The target is a hemerythrin domain-containing protein from Pseudomonadota.

Target sequence: MELSYNDCGCSAEAAHKNEEATPSAPRELIPFILDRYHAVHRRELPELARLANKVETVHAEHARCPRGLAQFLADLEAELETHMTKEEQVLFPLLLANGGGCAPLAIRRMRLEHEDHHKALGELVRLTNDFSPPEGACGGWRRLYAGCAKLKADLEAHIALENEVLFPAFE

Starting nanobody sequence: DVQLQESGGGLVQAGGSLRLSCAASGSILDFYIVGWWRQAPGKEREFVARIIDGRFTKLADSVKGRFTISIDSAENTLALQMNRLKPEDTAVYYCFAKNSREYWGQGTQVTVSS

Here is the predicted structure of the unmutated complex.
């Protein structure tokens, strides 16, 4: 199965034509996060882990083989699944009900986990040599690193949206 | 590599307005985060405004109500409309864009005189 890589076109095209980005209420923002980020991570991470395993197997003797990348991606997948489940089952329902209760404590926990995710992305950069496949790398290797670069960009944008736009109104 | 080019800076009287633009060598829509940061003499660079996923804005508290950030997809530019300018807004303004990497423009000087 080929991983789809899309660097463009994920946009609010109508909003761009107005020359001004529109702020969104949690009722618009939370479904956007679920669809654009949570669903996408769940779809793409397993494929990246599978592709990483193939690259590590086929190129096991290569000096630049990204040894440990498949295991790293599997670990990240498990961590993100737990993280997103907490948001979907506990935090986001609280925010959709206008916050209160344990929302500030849950947000603090999510912010701490986001710091761990940033650290993980640093390791991803190291394992892929800044997403730079070796000269002559096969198509699968190039697709793997392009997918990893997209994962980093997506996860950073995902965290920024939660930390900077969604969470502040409820802390 | 990605090139960002700012324009629209200059000298303006307090209370006046300026509009900054940033052109990108590739499509501005390819970046998940675009925005503006500024640096006054002797100070660290500080956040001004950003757009996430082309839709979700955040502005620094010091500029809320006075500045507006937008993307013009037809012109492939990021804009910062600055109204009711104050001497404290004097700085070099930098365009910022991010996907898997961070990119910065060269900066444009904004000077607000009293």
């Amino acid at each position: 199965m080929e991983l789809s890589y899309n660097d463009c076109g994920c946009s609010a095209e109508a909003a761009h034509k107005n020359e001004e980005a529109t702020p969104s209420a949690p009722r618009e923002l939370i479904p956007f996060i679920l669809d654009r980020y949570h669903a996408v991570h769940r779809r793409e991470l397993p494929e990246l882990a599978r592709l990483a395993n193939k690259v590590e197997t086929v190129h096991a003797e290569h000096a630049r083989c990204p040894r440990g990348l498949a295991q790293f991606l599997a670990d990240l997948e498990a961590e993100l699944e737990t993280h997103m489940t907490k948001e979907e089952q506990v935090l986001f329902p609280l925010l959709l009900a206008n916050g209160g209760g344990c929302a500030p404590l849950a947000i603090r926990r999510m912010r701490l986990e986001h710091e761990d995710h940033h650290k993980a992305l640093g390791e991803l950069v190291r394992l892929t040599n800044d997403f730079s496949p070796p000269e002559g790398a096969c198509g699968g290797w190039r697709r793997l690193y392009a997918g990893c670069a997209k994962l980093k960009a997506d996860l950073e944008a995902h965290i920024a949206l939660e930390n900077e736009v969604l969470f502040p109104a409820f802390e | 590599d990605v090139q960002l080019q700012e324009s629209g800076g200059g000298l303006v009287q307090a209370g006046g307005s300026l509009r900054l633009s940033c052109a990108a060598s590739g499509s501005i829509l390819d970046f998940y985060i675009v925005g503006w940061w500024r640096q006054a003499p002797g100070k660290e660079r500080e956040f001004v405004a950003r757009i996430i996923d082309g839709r979700f804005t955040k502005l620094a508290d010091s500029v809320k109500g006075r500045f507006t950030i937008s993307i013009d997809s037809a012109e492939n530019t990021l804009a910062l409309q600055m109204n009711r300018l104050k001497p404290e807004d004097t700085a070099v303004y930098y365009c910022f864009a991010k996907n898997s990497r961070e990119y910065w423009g060269q900066g444009t000087q904004v000077t607000v005189s009293s």

Every structure and outcome here is a computed prediction, and none has been tested experimentally.

The first variant makes the replacements I51R and S100Y (numbering runs sequentially along each chain), and predicted affinity rises sharply over the starting design. In CDR3, Ser100 rests against the target's Ala149 and forms a backbone hydrogen bond with its Lys152. Tyr100 keeps both and also reaches target Phe131, while the binder's Lys98 gains packing against its salt-bridge partner, Glu156. Position 51 has no lasting contact before or after. The added aromatic packing is the likelier explanation, although the paired replacements cannot be credited separately. Both are carried into the template, the best design so far, on which each new variant is built.

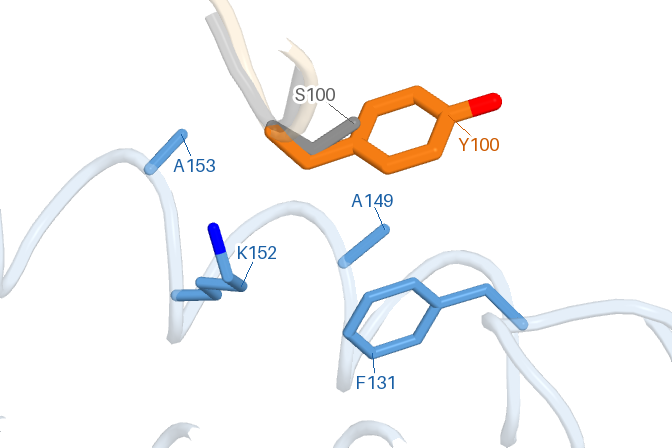
S100Y is shown with target Phe131, Ala149, Lys152 and Ala153, with the old side chain in gray, the new one in orange and the target's residues in blue. The close-ups each come from a single predicted structure, whose polar contacts are dashed; some don't hold up in repeat predictions, and the text doesn't count them.

With D53S, in CDR2, predicted binding is weaker than the template's. Like aspartate, serine lies against target Phe32 and Tyr37 and hydrogen bonds to the tyrosine. However, the nanobody shifts, and its Lys58 and Lys98 lose their packing against target Glu164 and Glu156, respectively. Asp53 may therefore help to position the whole binder, and it stays.

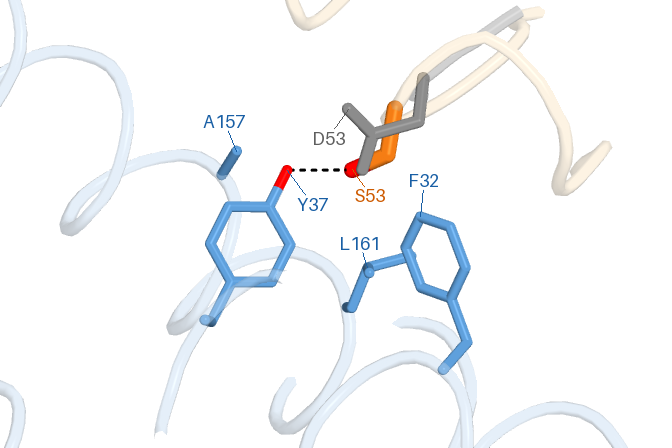
D53S is shown among target Phe32, Tyr37, Ala157 and Leu161.

Combining K58Y with N99D makes the nanobody far less likely to bind, by the model. In the template, Lys58 lies against target Glu164 and hydrogen bonds to its backbone, while Asn99 only grazes target Ala153 and Glu156. The variant has no reliable placement, so its contacts cannot be read. Removing a positive charge and adding a negative one near these glutamates is plausibly unfavorable. Neither replacement is kept.

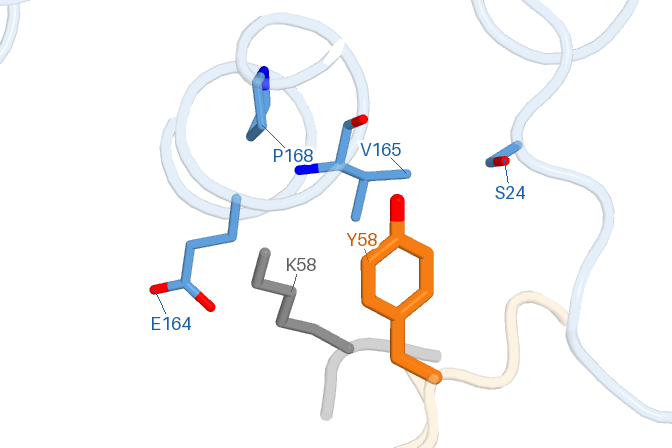
K58Y appears beside target Ser24, Glu164, Val165 and Pro168.

Next come R50K and F56D, and predicted affinity falls steeply. The template's Arg50 forms a salt bridge with target Glu164, and its Phe56 covers a hydrophobic patch made of target Leu29, Phe32 and Leu161. The model cannot settle on a bound arrangement for the variant. Lysine preserves the positive charge, so the cost of burying aspartate in that patch is the more obvious suspect, though this pair does not isolate it. The template is unchanged.

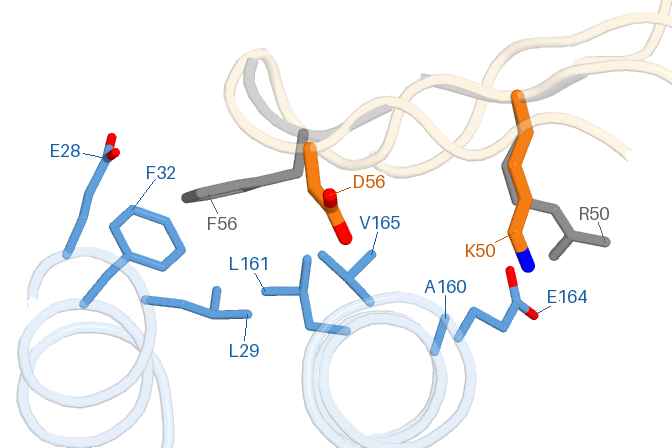
F56D and R50K are overlaid on the template's pose, near target Leu29, Phe32, Leu161 and Glu164.

F56W alone gives stronger predicted binding. Tryptophan retains the contacts with target Leu29, Phe32 and Leu161 and extends to Glu28, suggesting that its larger ring system covers the patch more fully. In CDR1, Tyr32 also gains a hydrogen bond to target Asp154. Trp56 joins the template.

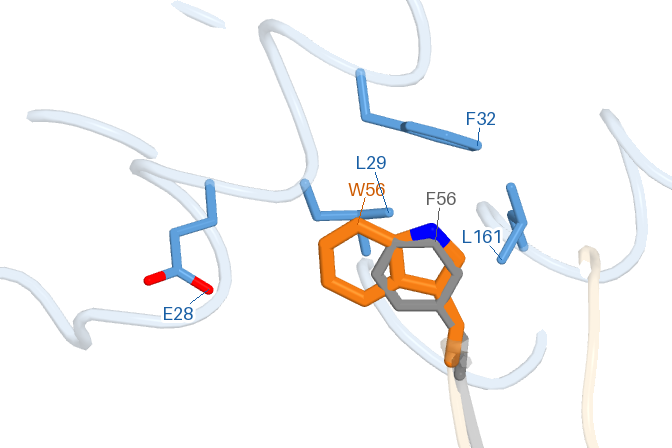
F56W is shown with target Glu28, Leu29, Phe32 and Leu161.

The variant carrying D53M and W56L is much less likely to bind than this new template, according to the model. No dependable complex emerges. Methionine is a poor substitute for Asp53 as a hydrogen-bond partner of target Tyr37, and leucine offers the hydrophobic patch less surface than Trp56. Either change could be responsible, and both are dropped.

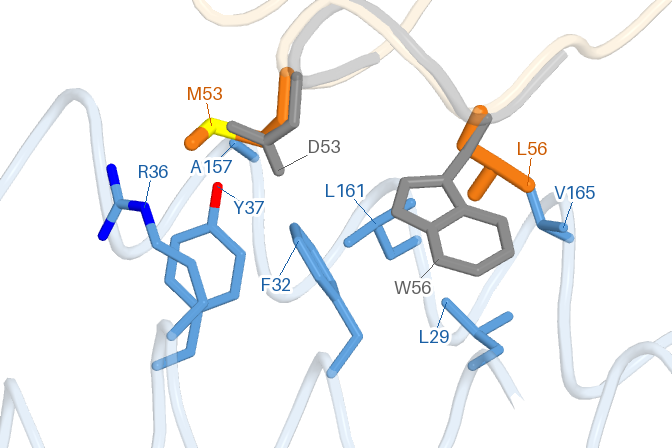
D53M and W56L are laid onto the template's pose, among target Leu29, Phe32, Arg36, Tyr37 and Leu161.

Y100R brings a large fall in predicted affinity. Tyr100 lies against target Phe131 and Ala149, whereas the arginine variant cannot be placed with confidence. A flexible, charged side chain probably suits this nonpolar spot less well than a flat ring does. The template keeps its tyrosine.

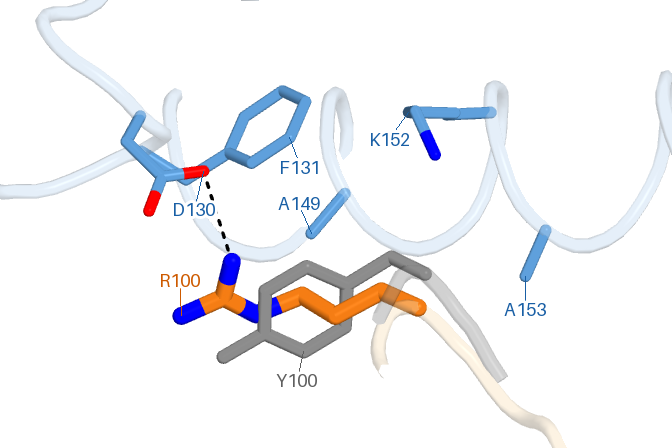
Y100R appears with target Asp130, Phe131, Ala149, Lys152 and Ala153.

When W56I and Y100V are made together, predicted binding is far weaker. Both exchange an aromatic ring for a smaller, branched side chain, and the model finds no convincing fit. Isoleucine and valine are hydrophobic, but they may lack the reach to cover the surfaces around target Phe32 and Phe131, respectively. The pair is set aside, with each one's share of the loss unknown.

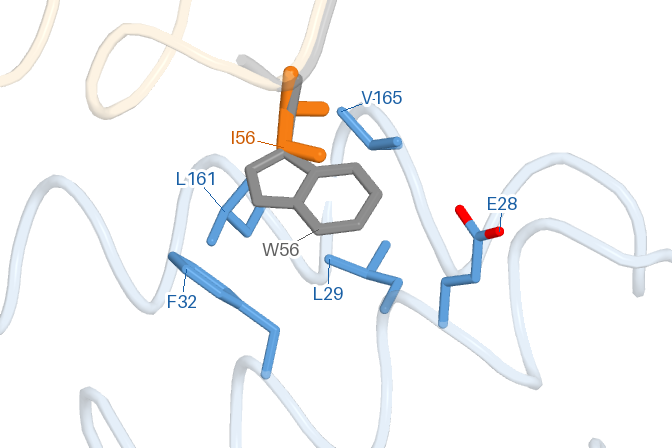
W56I is superimposed on the template's pose, beside target Glu28, Leu29, Phe32, Leu161 and Val165.

Pairing T57M with K58Y lowers predicted affinity greatly. The template's Thr57 only brushes target Val165, while its Lys58 hydrogen bonds to the backbone of target Glu164. The variant yields no trustworthy arrangement to compare. Both variants containing K58Y have fared badly, which suggests that the lysine matters, but each carries a second replacement. Thr57 and Lys58 remain.

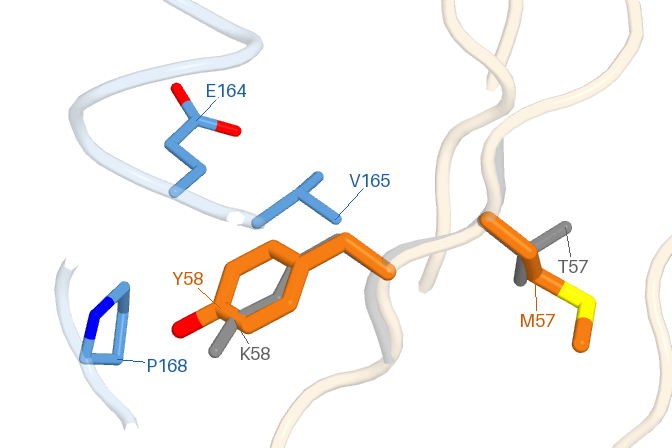
K58Y and T57M are overlaid on the template's pose, next to target Glu164, Val165 and Pro168.

With R50N and R55H, the model judges binding far less likely. Asparagine cannot reproduce the salt bridge from Arg50 to target Glu164, and histidine may not reach target Phe32 as Arg55 does. Because the variant's position on the target is uncertain and two residues change, this does not establish that the salt bridge is needed. Neither replacement goes forward.

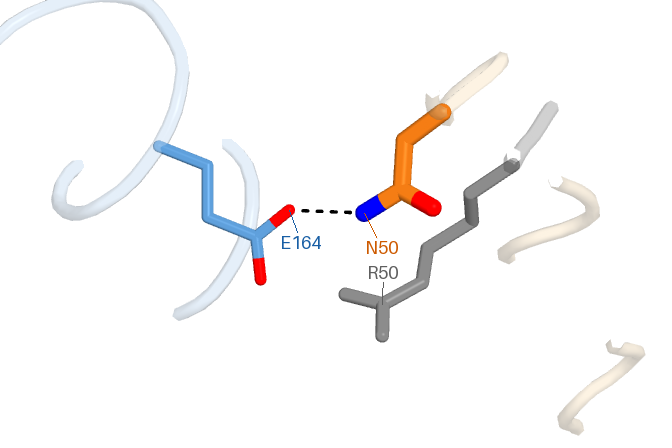
R50N is shown with target Glu164.

The single replacement Y100L leaves predicted binding much weaker. Leucine still touches target Ala149, but the Phe131 contact and the backbone hydrogen bond with Lys152 disappear. Nearby in CDR3, Lys98 loses its packing against target Glu156, and Arg101 loses a hydrogen bond to the backbone of target Asp130. Tyr100, which is retained, seems to seat the loop in a way that hydrophobicity alone cannot.

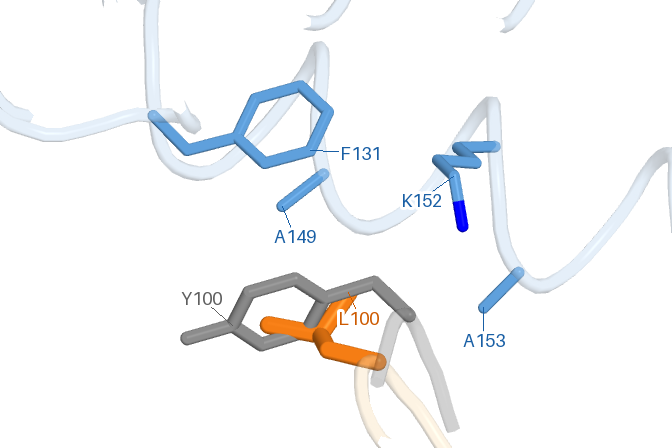
Y100L appears among target Phe131, Ala149, Lys152 and Ala153.

For T57G, predicted affinity drops a long way. The faint contact with target Val165 goes, and the neighboring Lys58 no longer rests against target Glu164. These small changes hardly explain so large an effect. One possibility is that glycine loosens the backbone between the binder's Trp56 and Lys58. Threonine stays.

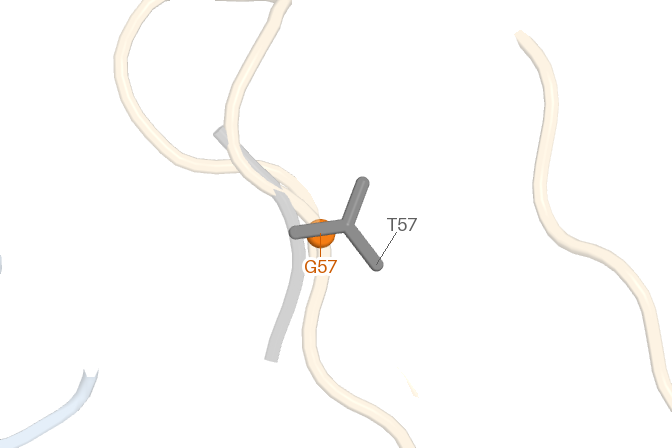
T57G is shown with no target residue close enough to be drawn.

W56Y produces a variant that is far less likely to bind, by the model. Tyrosine still meets target Leu29, Phe32 and Leu161, but touches Pro23 instead of Glu28, and the binder's Tyr32 loses its packing and hydrogen bond with target Asp154. A smaller ring with a polar hydroxyl may sit differently on the patch, with effects that extend to CDR1. Trp56 is kept.

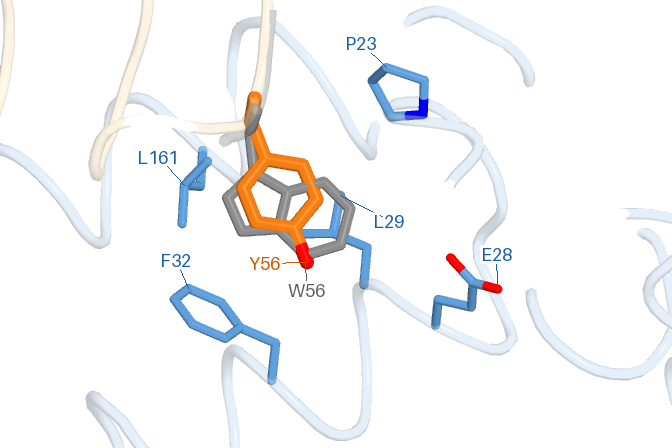
W56Y is shown with target Pro23, Glu28, Leu29, Phe32 and Leu161.

After D53Y, predicted binding is far weaker. Asp53 fits against target Phe32 and Tyr37 and hydrogen bonds to the latter, while the variant has no well-defined bound position. A bulky ring may crowd a site that accommodates both aspartate and serine. The replacement is discarded.

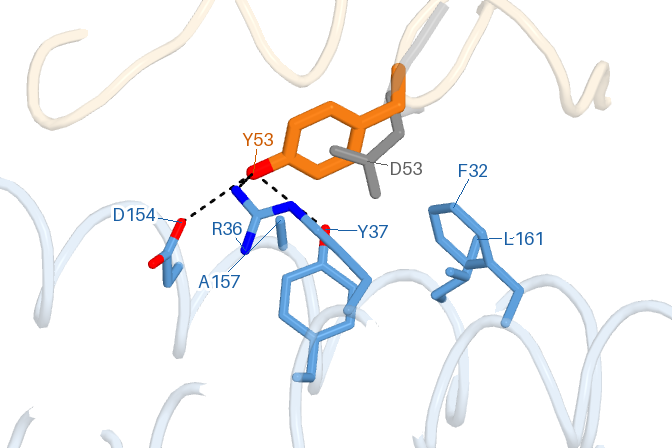
D53Y appears among target Phe32, Arg36, Tyr37, Asp154, Ala157 and Leu161.

With R50I, predicted affinity rises greatly. Isoleucine gives up the salt bridge to target Glu164 but still packs against that residue, and the binder's Lys58 now forms a salt bridge with it instead. A compact hydrophobic side chain may let the lysine pair with the glutamate without a competing positive charge nearby. The earlier lysine and asparagine at position 50 came with other replacements, so they offer no clean test of this idea. Ile50 enters the template.

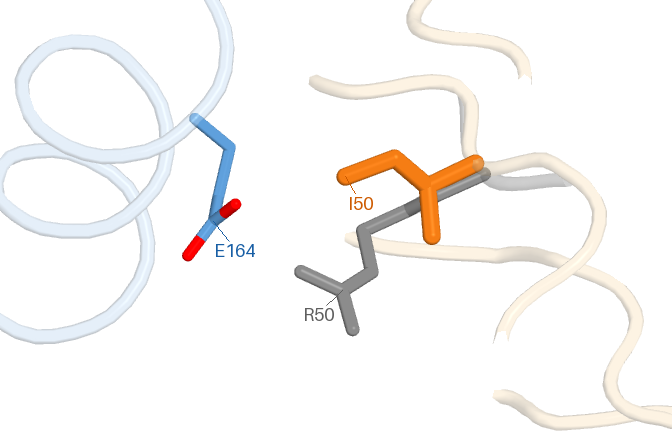
R50I is shown beside target Glu164.

The best design overall carries R50I, I51R, F56W and S100Y. Its predicted binding is far stronger than the starting nanobody's, and its interface is modelled with confidence.

Final sequence: DVQLQESGGGLVQAGGSLRLSCAASGSILDFYIVGWWRQAPGKEREFVAIRIDGRWTKLADSVKGRFTISIDSAENTLALQMNRLKPEDTAVYYCFAKNYREYWGQGTQVTVSS

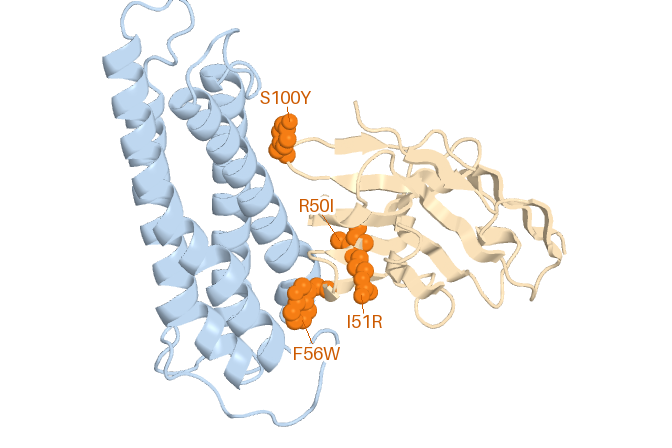
The whole final complex is shown with the target in pale blue, the binder in pale orange and the side chains that differ from the start as orange spheres.

Against this target, the predictions favor a binder with two aromatic anchors: tryptophan at 56, on the target's Leu29, Phe32 and Leu161, and tyrosine at 100, against its Phe131 and Ala149. Between them, the binder's Tyr32, Ile33 and Ile52 cover the helical face bearing target Ala153, Ala157, Ala160 and Leu161, although these binder positions were not varied. At 53, aspartate is the preferred partner for target Tyr37 among those tried. The target's acidic residues are met by positive side chains, with binder Lys58, Lys98 and Arg101 pairing with Glu164, Glu156 and Asp130, respectively. Position 50 nevertheless does better with isoleucine than with arginine.

The predictions disfavor leucine or arginine at 100, tyrosine at 56, serine or tyrosine at 53, and glycine at 57. Nonaromatic residues at 56 and tyrosine at 58 also look unfavorable, though that evidence comes only from paired replacements.